# Designing a nanobody against Cmr5

The target is Cmr5, a protein associated with the CRISPR type III-B/RAMP module.

Target sequence: MVQNNLDYFCAEYGMEIAKCAKCKSDETTIQKSLGVLQEDGLFAFILYLESKNDACIKKEIAQLLNKVELTQNANEKNLRKNIQEITRNINDMFLAKDLIEKTLVYARYHAKALKDEEK

Starting nanobody sequence: QVQLQESGGGLVQPGGSLRLSCTASESIDSILHMGWYRQISGKERELVARIWIGYEYTDYSDSVKGRFTITRDNTKNTVYLQMNSLKRGDTAVYYCNALDLGSPDADKIWGQGTQVTVSS

In silico complex, binder last:
């Protein structure tokens, strides 16, 4: 039986992000957004994604947050507002940051694998 | 699949206290969060309190902050809801809930509910 924890769950959303990056944004955008998240935090991360106009990553992040019930009815258009609400509670902020970080790590690995398959 | 069993409900006077228990039938290693919702008659279920297992922190609805405390027993797959300073508005069916990431689709699991009645 597969490990029943957050890694499995985040890996699924990471795969979906990698598929989006292949179509509208590249592995570089995933890598840079992960760096912003790690160094500058959750709100800076969403602002970075908006500066790149990357609706696909935002969509998958919103779906992840809804599924784990950190948000309700989040989507790529209202994600910033939802992130702002999350940052009002430090525990929610750390949880969201951790989940998104894990997901982006998997997205980067999947994006590399997909790129290699096209070769 | 994990199953949830609640206990501890009952009748209590305003200002009184109750403690609810919820025990999972299996290890909670795959549970992201576990906690309590309530359904006040004529209303939708609402979150009361929730503990995030892997992150060791809790959140509460505004209506119960300072009066209710959720805790867990690391050795018993059990969470507790200590309800103090109970008000008539707390009368509801209280449901234990868990989000199980071990299911293929990250299933929400519900207990059967336990009635809490606050009346004089």
């Amino acid at each position: 039986m597969v490990q029943n924890n957050l890694d499995y769950f985040c890996a699924e959303y990471g795969m979906e992000i990698a598929k989006c990056a292949k179509c509208k944004s590249d592995e570089t955008t995933i890598q840079k957004s992960l760096g912003v998240l790690q160094e500058d935090g959750l709100f800076a991360f969403i602002l970075y994604l908006e500066s790149k106009n990357d609706a696909c990553i935002k969509k998958e992040i919103a779906q992840l947050l809804n599924k784990v019930e950190l948000t309700q009815n989040a989507n790529e258009k209202n994600l910033r507002k939802n992130i702002q609400e999350i940052t009002r509670n430090i525990n929610d902020m750390f949880l969201a940051k951790d989940l998104i970080e894990k997901t982006l790590v998997y997205a980067r690995y999947h994006a590399k694998a997909l790129k290699d398959e096209e070769k | 699949q994990v199953q949830l069993q609640e206990s501890g409900g009952g009748l209590v006077q305003p200002g009184g206290s109750l403690r609810l228990s919820c025990t999972a039938s299996e290890s909670i290693d795959s549970i992201l969060h576990m906690g309590w919702y309530r359904q006040i008659s004529g209303k939708e279920r609402e979150l009361v309190a929730r503990i995030w297992i892997g992150y060791e922190y809790t959140d509460y609805s505004d209506s119960v902050k300072g009066r209710f405390t959720i805790t867990r027993d690391n050795t018993k797959n059990t969470v507790y809801l200590q309800m103090n300073s109970l008000k008539r508005g707390d009368t509801a069916v209280y449901y234990c809930n868990a989000l199980d990431l071990g299911s293929p689709d990250a299933d929400k699991i519900w207990g059967q509910g336990t009635q809490v009645t606050v009346s004089s």

The site on Cmr5 is mostly helical. It offers hydrophobic side chains such as Phe9, Val68 and Leu95 alongside charged ones such as Glu60, Lys67 and Asp98, while loops contribute Asn4, Asn5, Leu6 and Glu69. Numbering runs sequentially along each chain and follows no antibody scheme.

All structures and binding outcomes here are computational estimates, and none has been measured. Each mutant is compared with the baseline, the best design so far. Initially that is the starting nanobody, which cannot be placed on Cmr5 with confidence.

## 1. L99H

Q: What happens when binder Leu99, in the CDR3 loop, becomes histidine?

A: L99H ranks lower and is dropped. A hydrophobic side chain gives way to a polar ring, but neither design has a reliable pose, so contacts cannot explain the result.

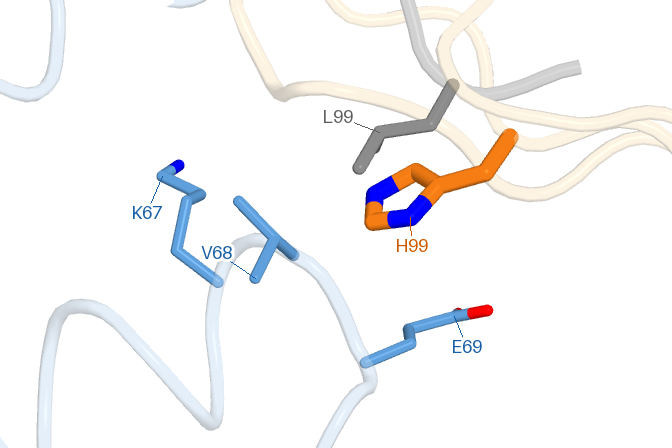
L99H is shown with target Lys67, Val68 and Glu69, with the old side chain gray, the new one orange and target residues blue. In every panel, a dashed line is a polar contact in that particular model; a bond that most other predictions lack is treated as absent in the text.

## 2. H33R

Q: How does arginine fare in place of His33 in CDR1?

A: H33R is expected to be a weaker binder, so the baseline stays. Arginine adds reach and a dependable positive charge, yet the nanobody's placement remains uncertain.

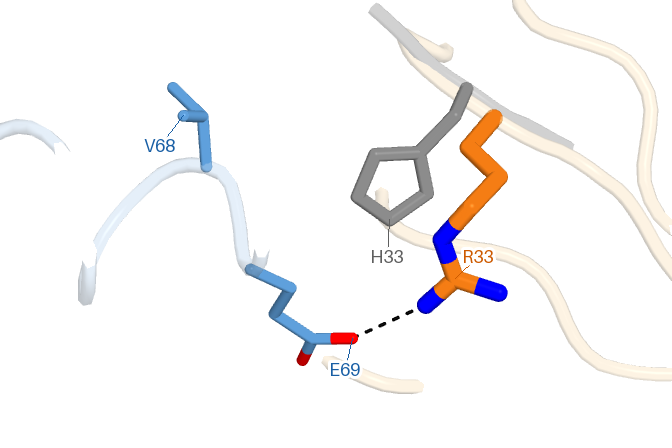
H33R is shown with target Val68 and Glu69.

## 3. L32F

Q: What if the neighbouring CDR1 residue, Leu32, becomes phenylalanine?

A: L32F is predicted to destabilize the complex and is set aside. The ring offers more hydrophobic surface, but there is no trustworthy picture of what either side chain touches.

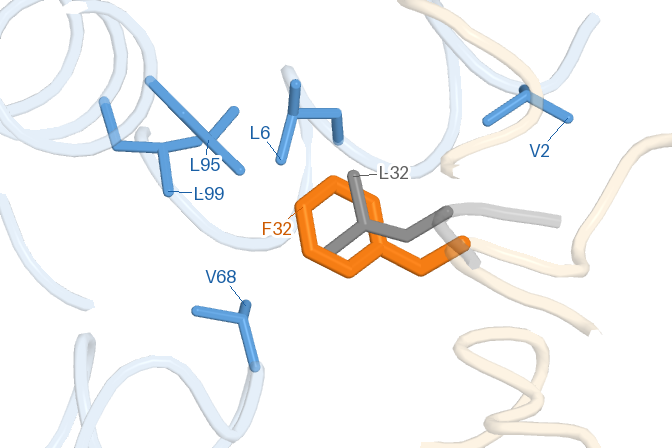
L32F appears among target Leu6, Val68, Leu95 and Leu99.

## 4. S30G/H33D

Q: What comes of putting glycine at 30 and aspartate at 33 in CDR1?

A: S30G/H33D ranks lower, and neither mutation is kept. One adds backbone freedom and the other a negative charge. No dependable contacts show which matters.

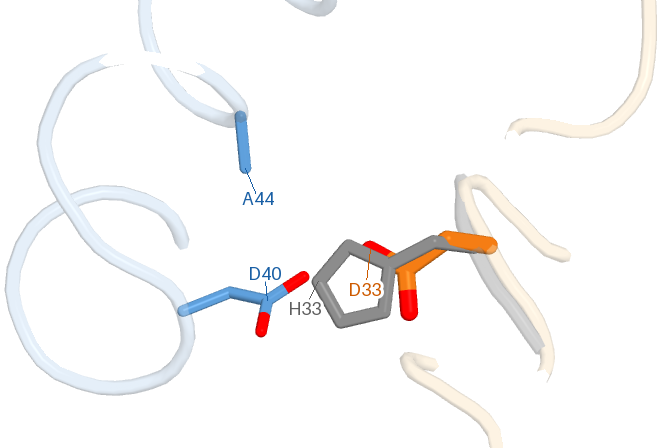
H33D is shown with target Asp40 and Ala44, with the old binder laid onto the new pose.

## 5. Y55G/G102S

Q: Suppose CDR2 trades Tyr55 for glycine while CDR3 trades Gly102 for serine?

A: Y55G/G102S is expected to bind more weakly, leaving the baseline unchanged. One loop loses an aromatic ring and the other some flexibility, but with the docking unresolved, the cause stays open.

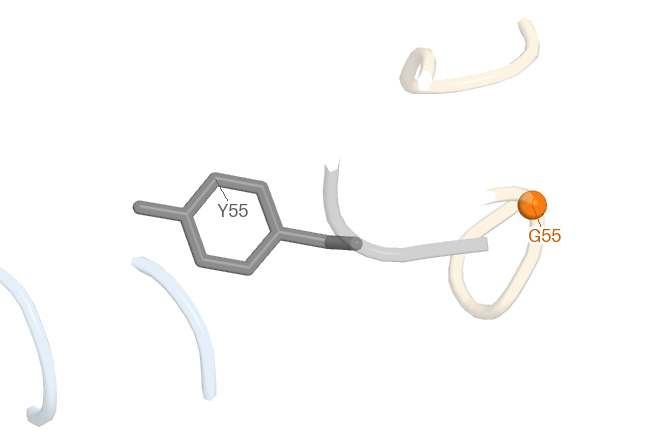
Y55G is shown with the old binder laid onto the new pose and no target residue close enough to draw.

## 6. R50V

Q: What does valine do in place of Arg50 in CDR2?

A: R50V is predicted to destabilize the complex, so Arg50 stays. A long cation becomes a short, branched hydrophobe, with no credible interface against which to interpret the change.

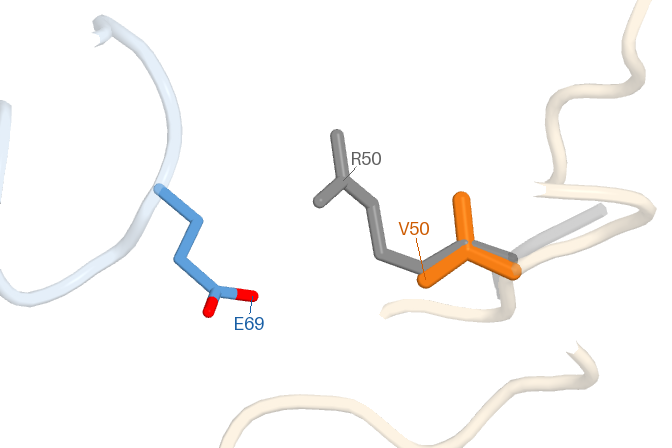
R50V is shown with target Glu69.

## 7. D29Y/G102E

Q: How about tyrosine at 29 in CDR1 together with glutamate at 102 in CDR3?

A: D29Y/G102E ranks lower and is discarded. The pair effectively moves a negative charge between loops and adds bulk to both, while the binding mode remains undefined.

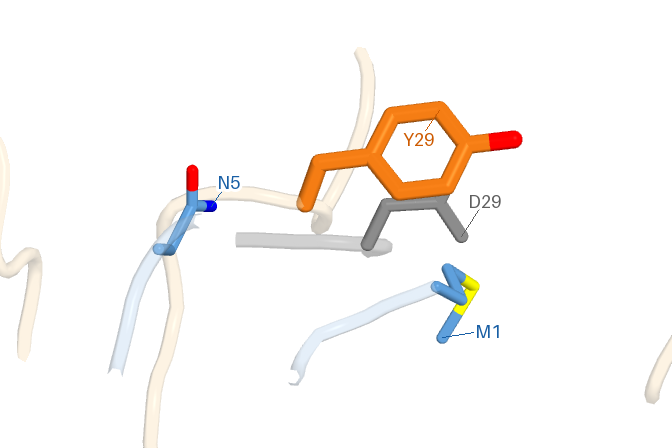
D29Y appears with target Met1 and Asn5.

## 8. G102L/K108Y

Q: What if CDR3 takes leucine at 102 and tyrosine at 108?

A: A weaker binder is expected from G102L/K108Y, and the baseline holds. The loop becomes more hydrophobic and loses a positive charge, but its position is too uncertain to assign a cause.

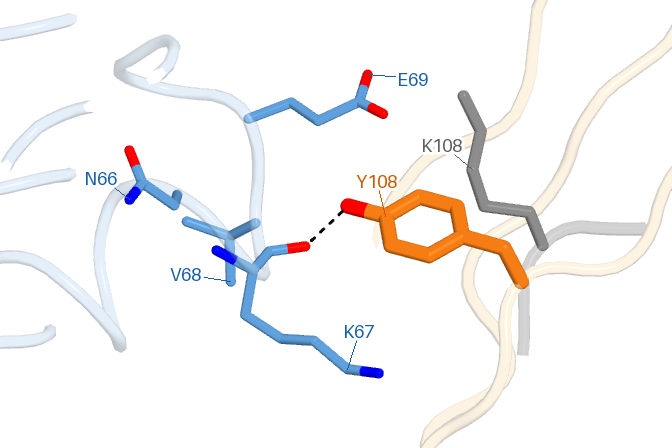
K108Y is shown with target Asn66, Lys67, Val68 and Glu69.

## 9. Y55I/L99P

Q: What follows from isoleucine at 55 in CDR2 and proline at 99 in CDR3?

A: Y55I/L99P is predicted to destabilize the complex and is not carried forward. Isoleucine removes a ring and a hydroxyl, and proline restricts the backbone. Either could be responsible.

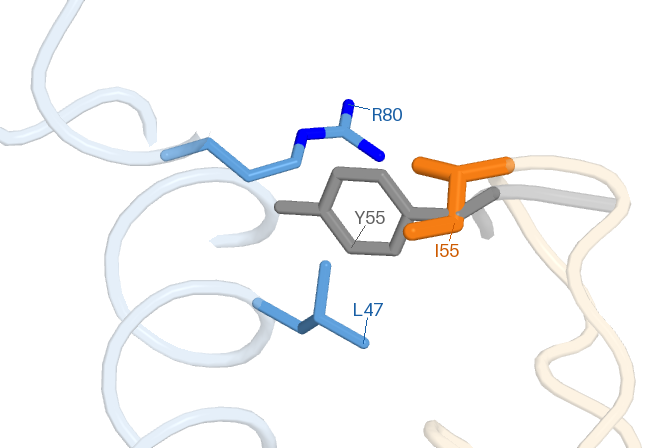
Y55I is shown with target Leu47 and Arg80, with the old binder laid onto the new pose.

## 10. L101S

Q: How does the design respond to serine in place of Leu101 in CDR3?

A: L101S ranks lower, so leucine remains. Losing hydrophobic surface is a plausible cost, though no reliable pose supports that inference at this stage.

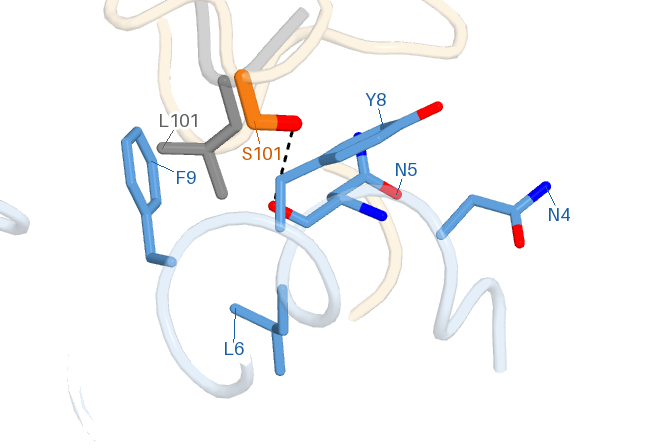
L101S appears with target Asn4, Asn5, Leu6, Tyr8 and Phe9.

## 11. K108R

Q: Does it matter whether CDR3 carries lysine or arginine at 108?

A: K108R is expected to be a weaker binder, and the starting sequence remains the baseline. The charge is preserved while its shape changes, and the unsettled docking offers no explanation.

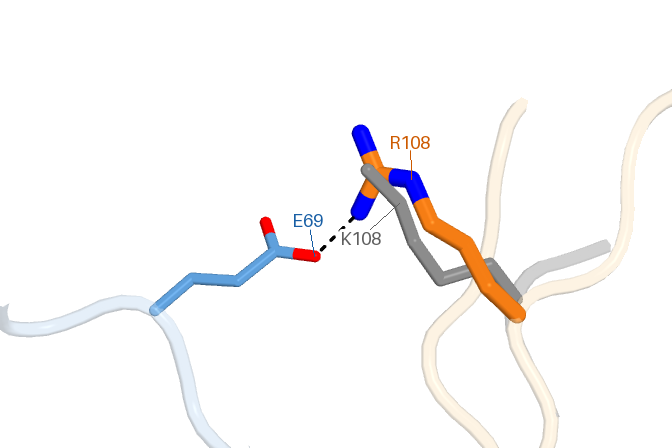
K108R is shown with target Glu69.

## 12. H33R/P104R

Q: What happens with arginines at both 33 in CDR1 and 104 in CDR3?

A: H33R/P104R ranks far higher and becomes the baseline. Where no contacts could be trusted before, there is now a defined interface. Binder Arg33 forms a salt bridge with target Glu69. Binder Arg104 forms another with target Glu60, hydrogen-bonds to Gln63, and lies against Tyr13, with which it also makes a backbone hydrogen bond.

Arginine suits such a spot because its long stem can rest on a ring while its charged tip reaches a carboxylate. Since H33R alone ranks lower, P104R appears necessary for the gain, although whether it would suffice alone is untested.

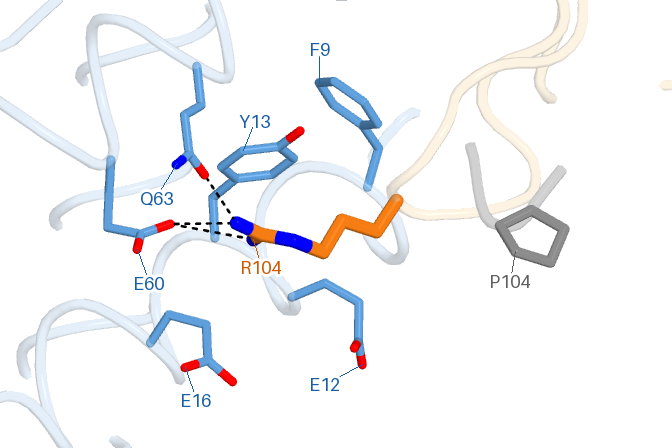
P104R is shown with target Glu12, Tyr13, Glu60 and Gln63, with the old binder laid onto the new pose.

## 13. L32F

Q: With both arginines present, what does phenylalanine at 32 in CDR1 do?

A: This time L32F is predicted to stabilize the complex, and it joins the baseline. Binder Leu32 rests only against target Val68, whereas Phe32 also reaches target Leu6, Leu95 and Leu99. Elsewhere, binder Tyr57 gains contact with target Leu95.

The larger ring probably fills this hydrophobic patch more completely. The same mutation ranks lower in mutant 3, which suggests that extra packing pays only once other contacts hold the nanobody in place.

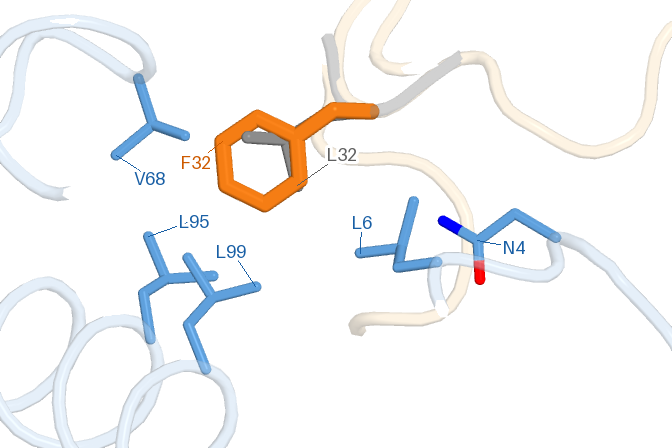
L32F appears among target Asn4, Leu6, Val68, Leu95 and Leu99.

## 14. G102L/D105S

Q: What results when CDR3 takes leucine at 102 and serine at 105?

A: G102L/D105S is expected to be a much weaker binder and is rejected. Binder Asp105 forms a salt bridge with target Lys67, which Ser105 only grazes. Leu102 offers little in return, brushing target Asn5 and Tyr8 where glycine brushes Tyr8.

The pose also shifts. Binder Asp29 moves its backbone hydrogen bond from target Asn5 to Val2, and binder Phe32 loses target Leu99. New contacts from binder Ser30 to target Asn5 and binder Tyr55 to target Leu6 apparently do not compensate. The lost salt bridge is a likely cost, but replacing glycine may matter too.

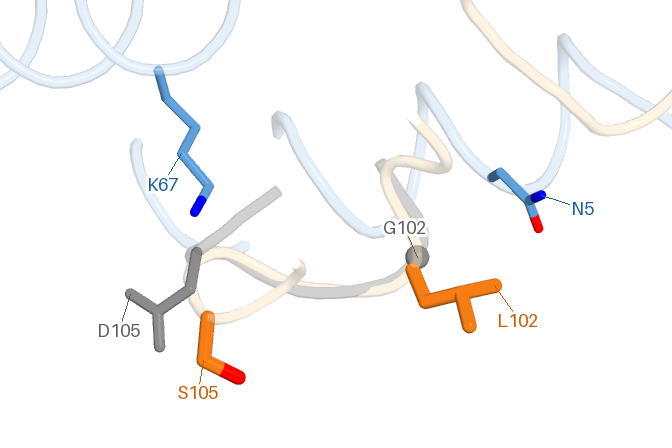
G102L/D105S is shown with target Asn5 and Lys67.

## 15. Y55I/K108R

Q: How do isoleucine at 55 in CDR2 and arginine at 108 in CDR3 fare together?

A: Y55I/K108R ranks far lower, and the baseline stands. In the baseline, binder Tyr55 lies against target Leu95 and Asp98 and hydrogen-bonds to the latter, while binder Lys108 forms a salt bridge with target Glu69. The mutant can no longer be docked reliably.

Isoleucine's side chain cannot donate a hydrogen bond, and arginine may fit differently despite its charge. Each also appears in an earlier lower-ranking mutant, so neither can be blamed alone.

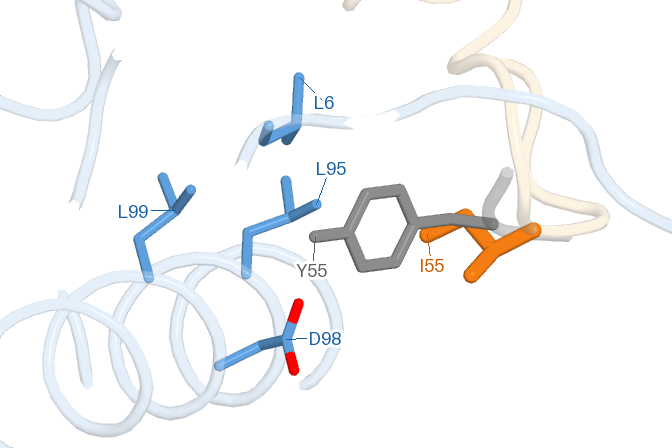
Y55I is shown with target Leu6, Leu95, Asp98 and Leu99, with the mutant laid onto the earlier design's pose.

## 16. R104L

Q: What if leucine replaces Arg104 in CDR3?

A: R104L is predicted to destabilize the complex severely, so arginine is retained. Binder Arg104 lies along target Glu12 and Tyr13, with a backbone hydrogen bond to Tyr13 and a salt bridge to Glu60. With leucine, the defined binding mode disappears.

This single change supports Arg104 as an anchor. Neither proline nor leucine offers its reach or charge, so hydrophobic contact alone seems insufficient here.

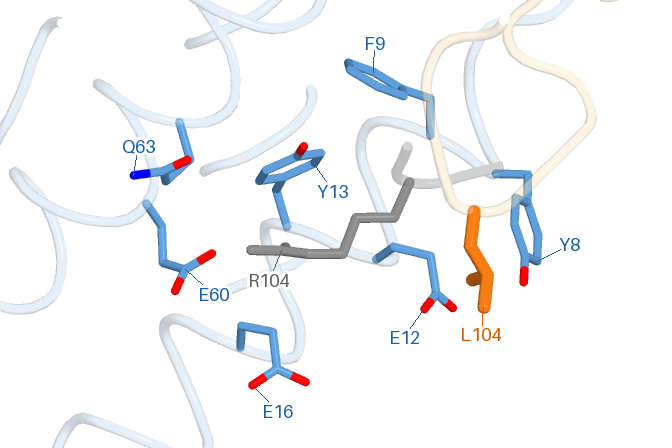
R104L is shown with target Glu12, Tyr13, Glu60 and Gln63, with the mutant laid onto the earlier design's pose.

## 17. Y57P

Q: What is the effect of proline in place of Tyr57 in CDR2?

A: A far weaker binder is expected from Y57P, and tyrosine stays. Binder Tyr57 touches target Asn91 and Leu95, whereas proline keeps only Asn91. Uncovering part of the hydrophobic patch probably contributes, and proline's backbone constraint may add to the penalty.

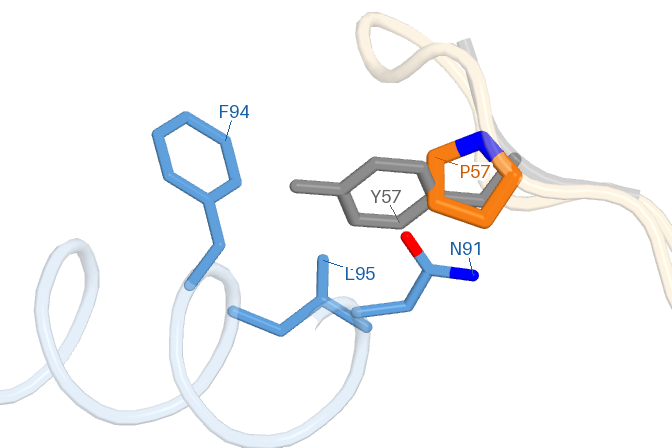
Y57P appears with target Asn91, Phe94 and Leu95.

## 18. Y55W

Q: How does tryptophan compare with Tyr55 in CDR2?

A: Y55W ranks higher and is carried forward. Like tyrosine, binder Trp55 sits against target Leu95 and Asp98 and hydrogen-bonds to Asp98, but it also reaches target Leu6. The indole is a broader ring system that still carries a hydrogen-bond donor. Its added packing seems to outweigh a lost contact between binder Ala106 and target Lys67.

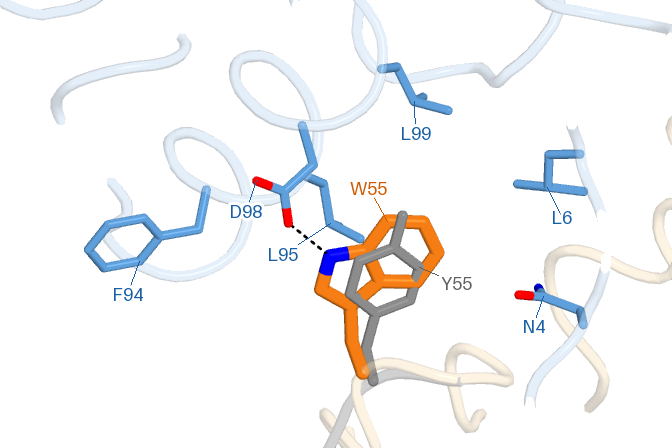
Y55W is shown with target Leu6, Phe94, Leu95, Asp98 and Leu99.

## What Cmr5 wants from a binder

The best design overall is L32F/H33R/Y55W/P104R. It ranks far higher than the start, and its interface is predicted with confidence.

Final nanobody sequence: QVQLQESGGGLVQPGGSLRLSCTASESIDSIFRMGWYRQISGKERELVARIWIGWEYTDYSDSVKGRFTITRDNTKNTVYLQMNSLKRGDTAVYYCNALDLGSRDADKIWGQGTQVTVSS

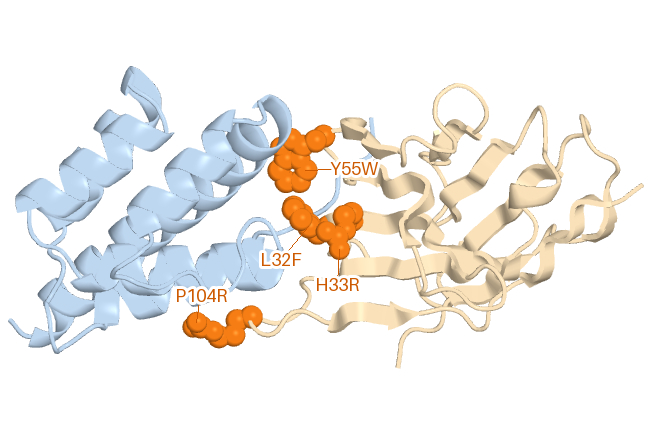
The whole final complex is shown with the target pale blue, the binder pale orange and the side chains that differ from the start as orange spheres.

The predictions favor broad coverage of the target's hydrophobic patch around Leu6, Val68, Leu95 and Leu99. Aromatic side chains at binder positions 32, 55 and 57 supply it, preferably with a hydrogen-bond donor at 55 for target Asp98. Binder Trp52, Leu99 and Leu101 extend this packing.

They also favor complementary charges. The best supported is binder Arg104, whose long, positive side chain passes target Tyr13 to reach Glu60. Binder Arg33 and Lys108 pair with target Glu69, and binder Asp105 with target Lys67. Backbone hydrogen bonds link binder Asp29, Ile31 and Ile53 to the target loop at Asn4 and Asn5.

On the binder, the predictions argue against leucine at 104, proline at 57, and the pairs G102L/D105S and Y55I/K108R. They favor securing the charged contacts first, then enlarging hydrophobic side chains in ways that preserve existing hydrogen bonds.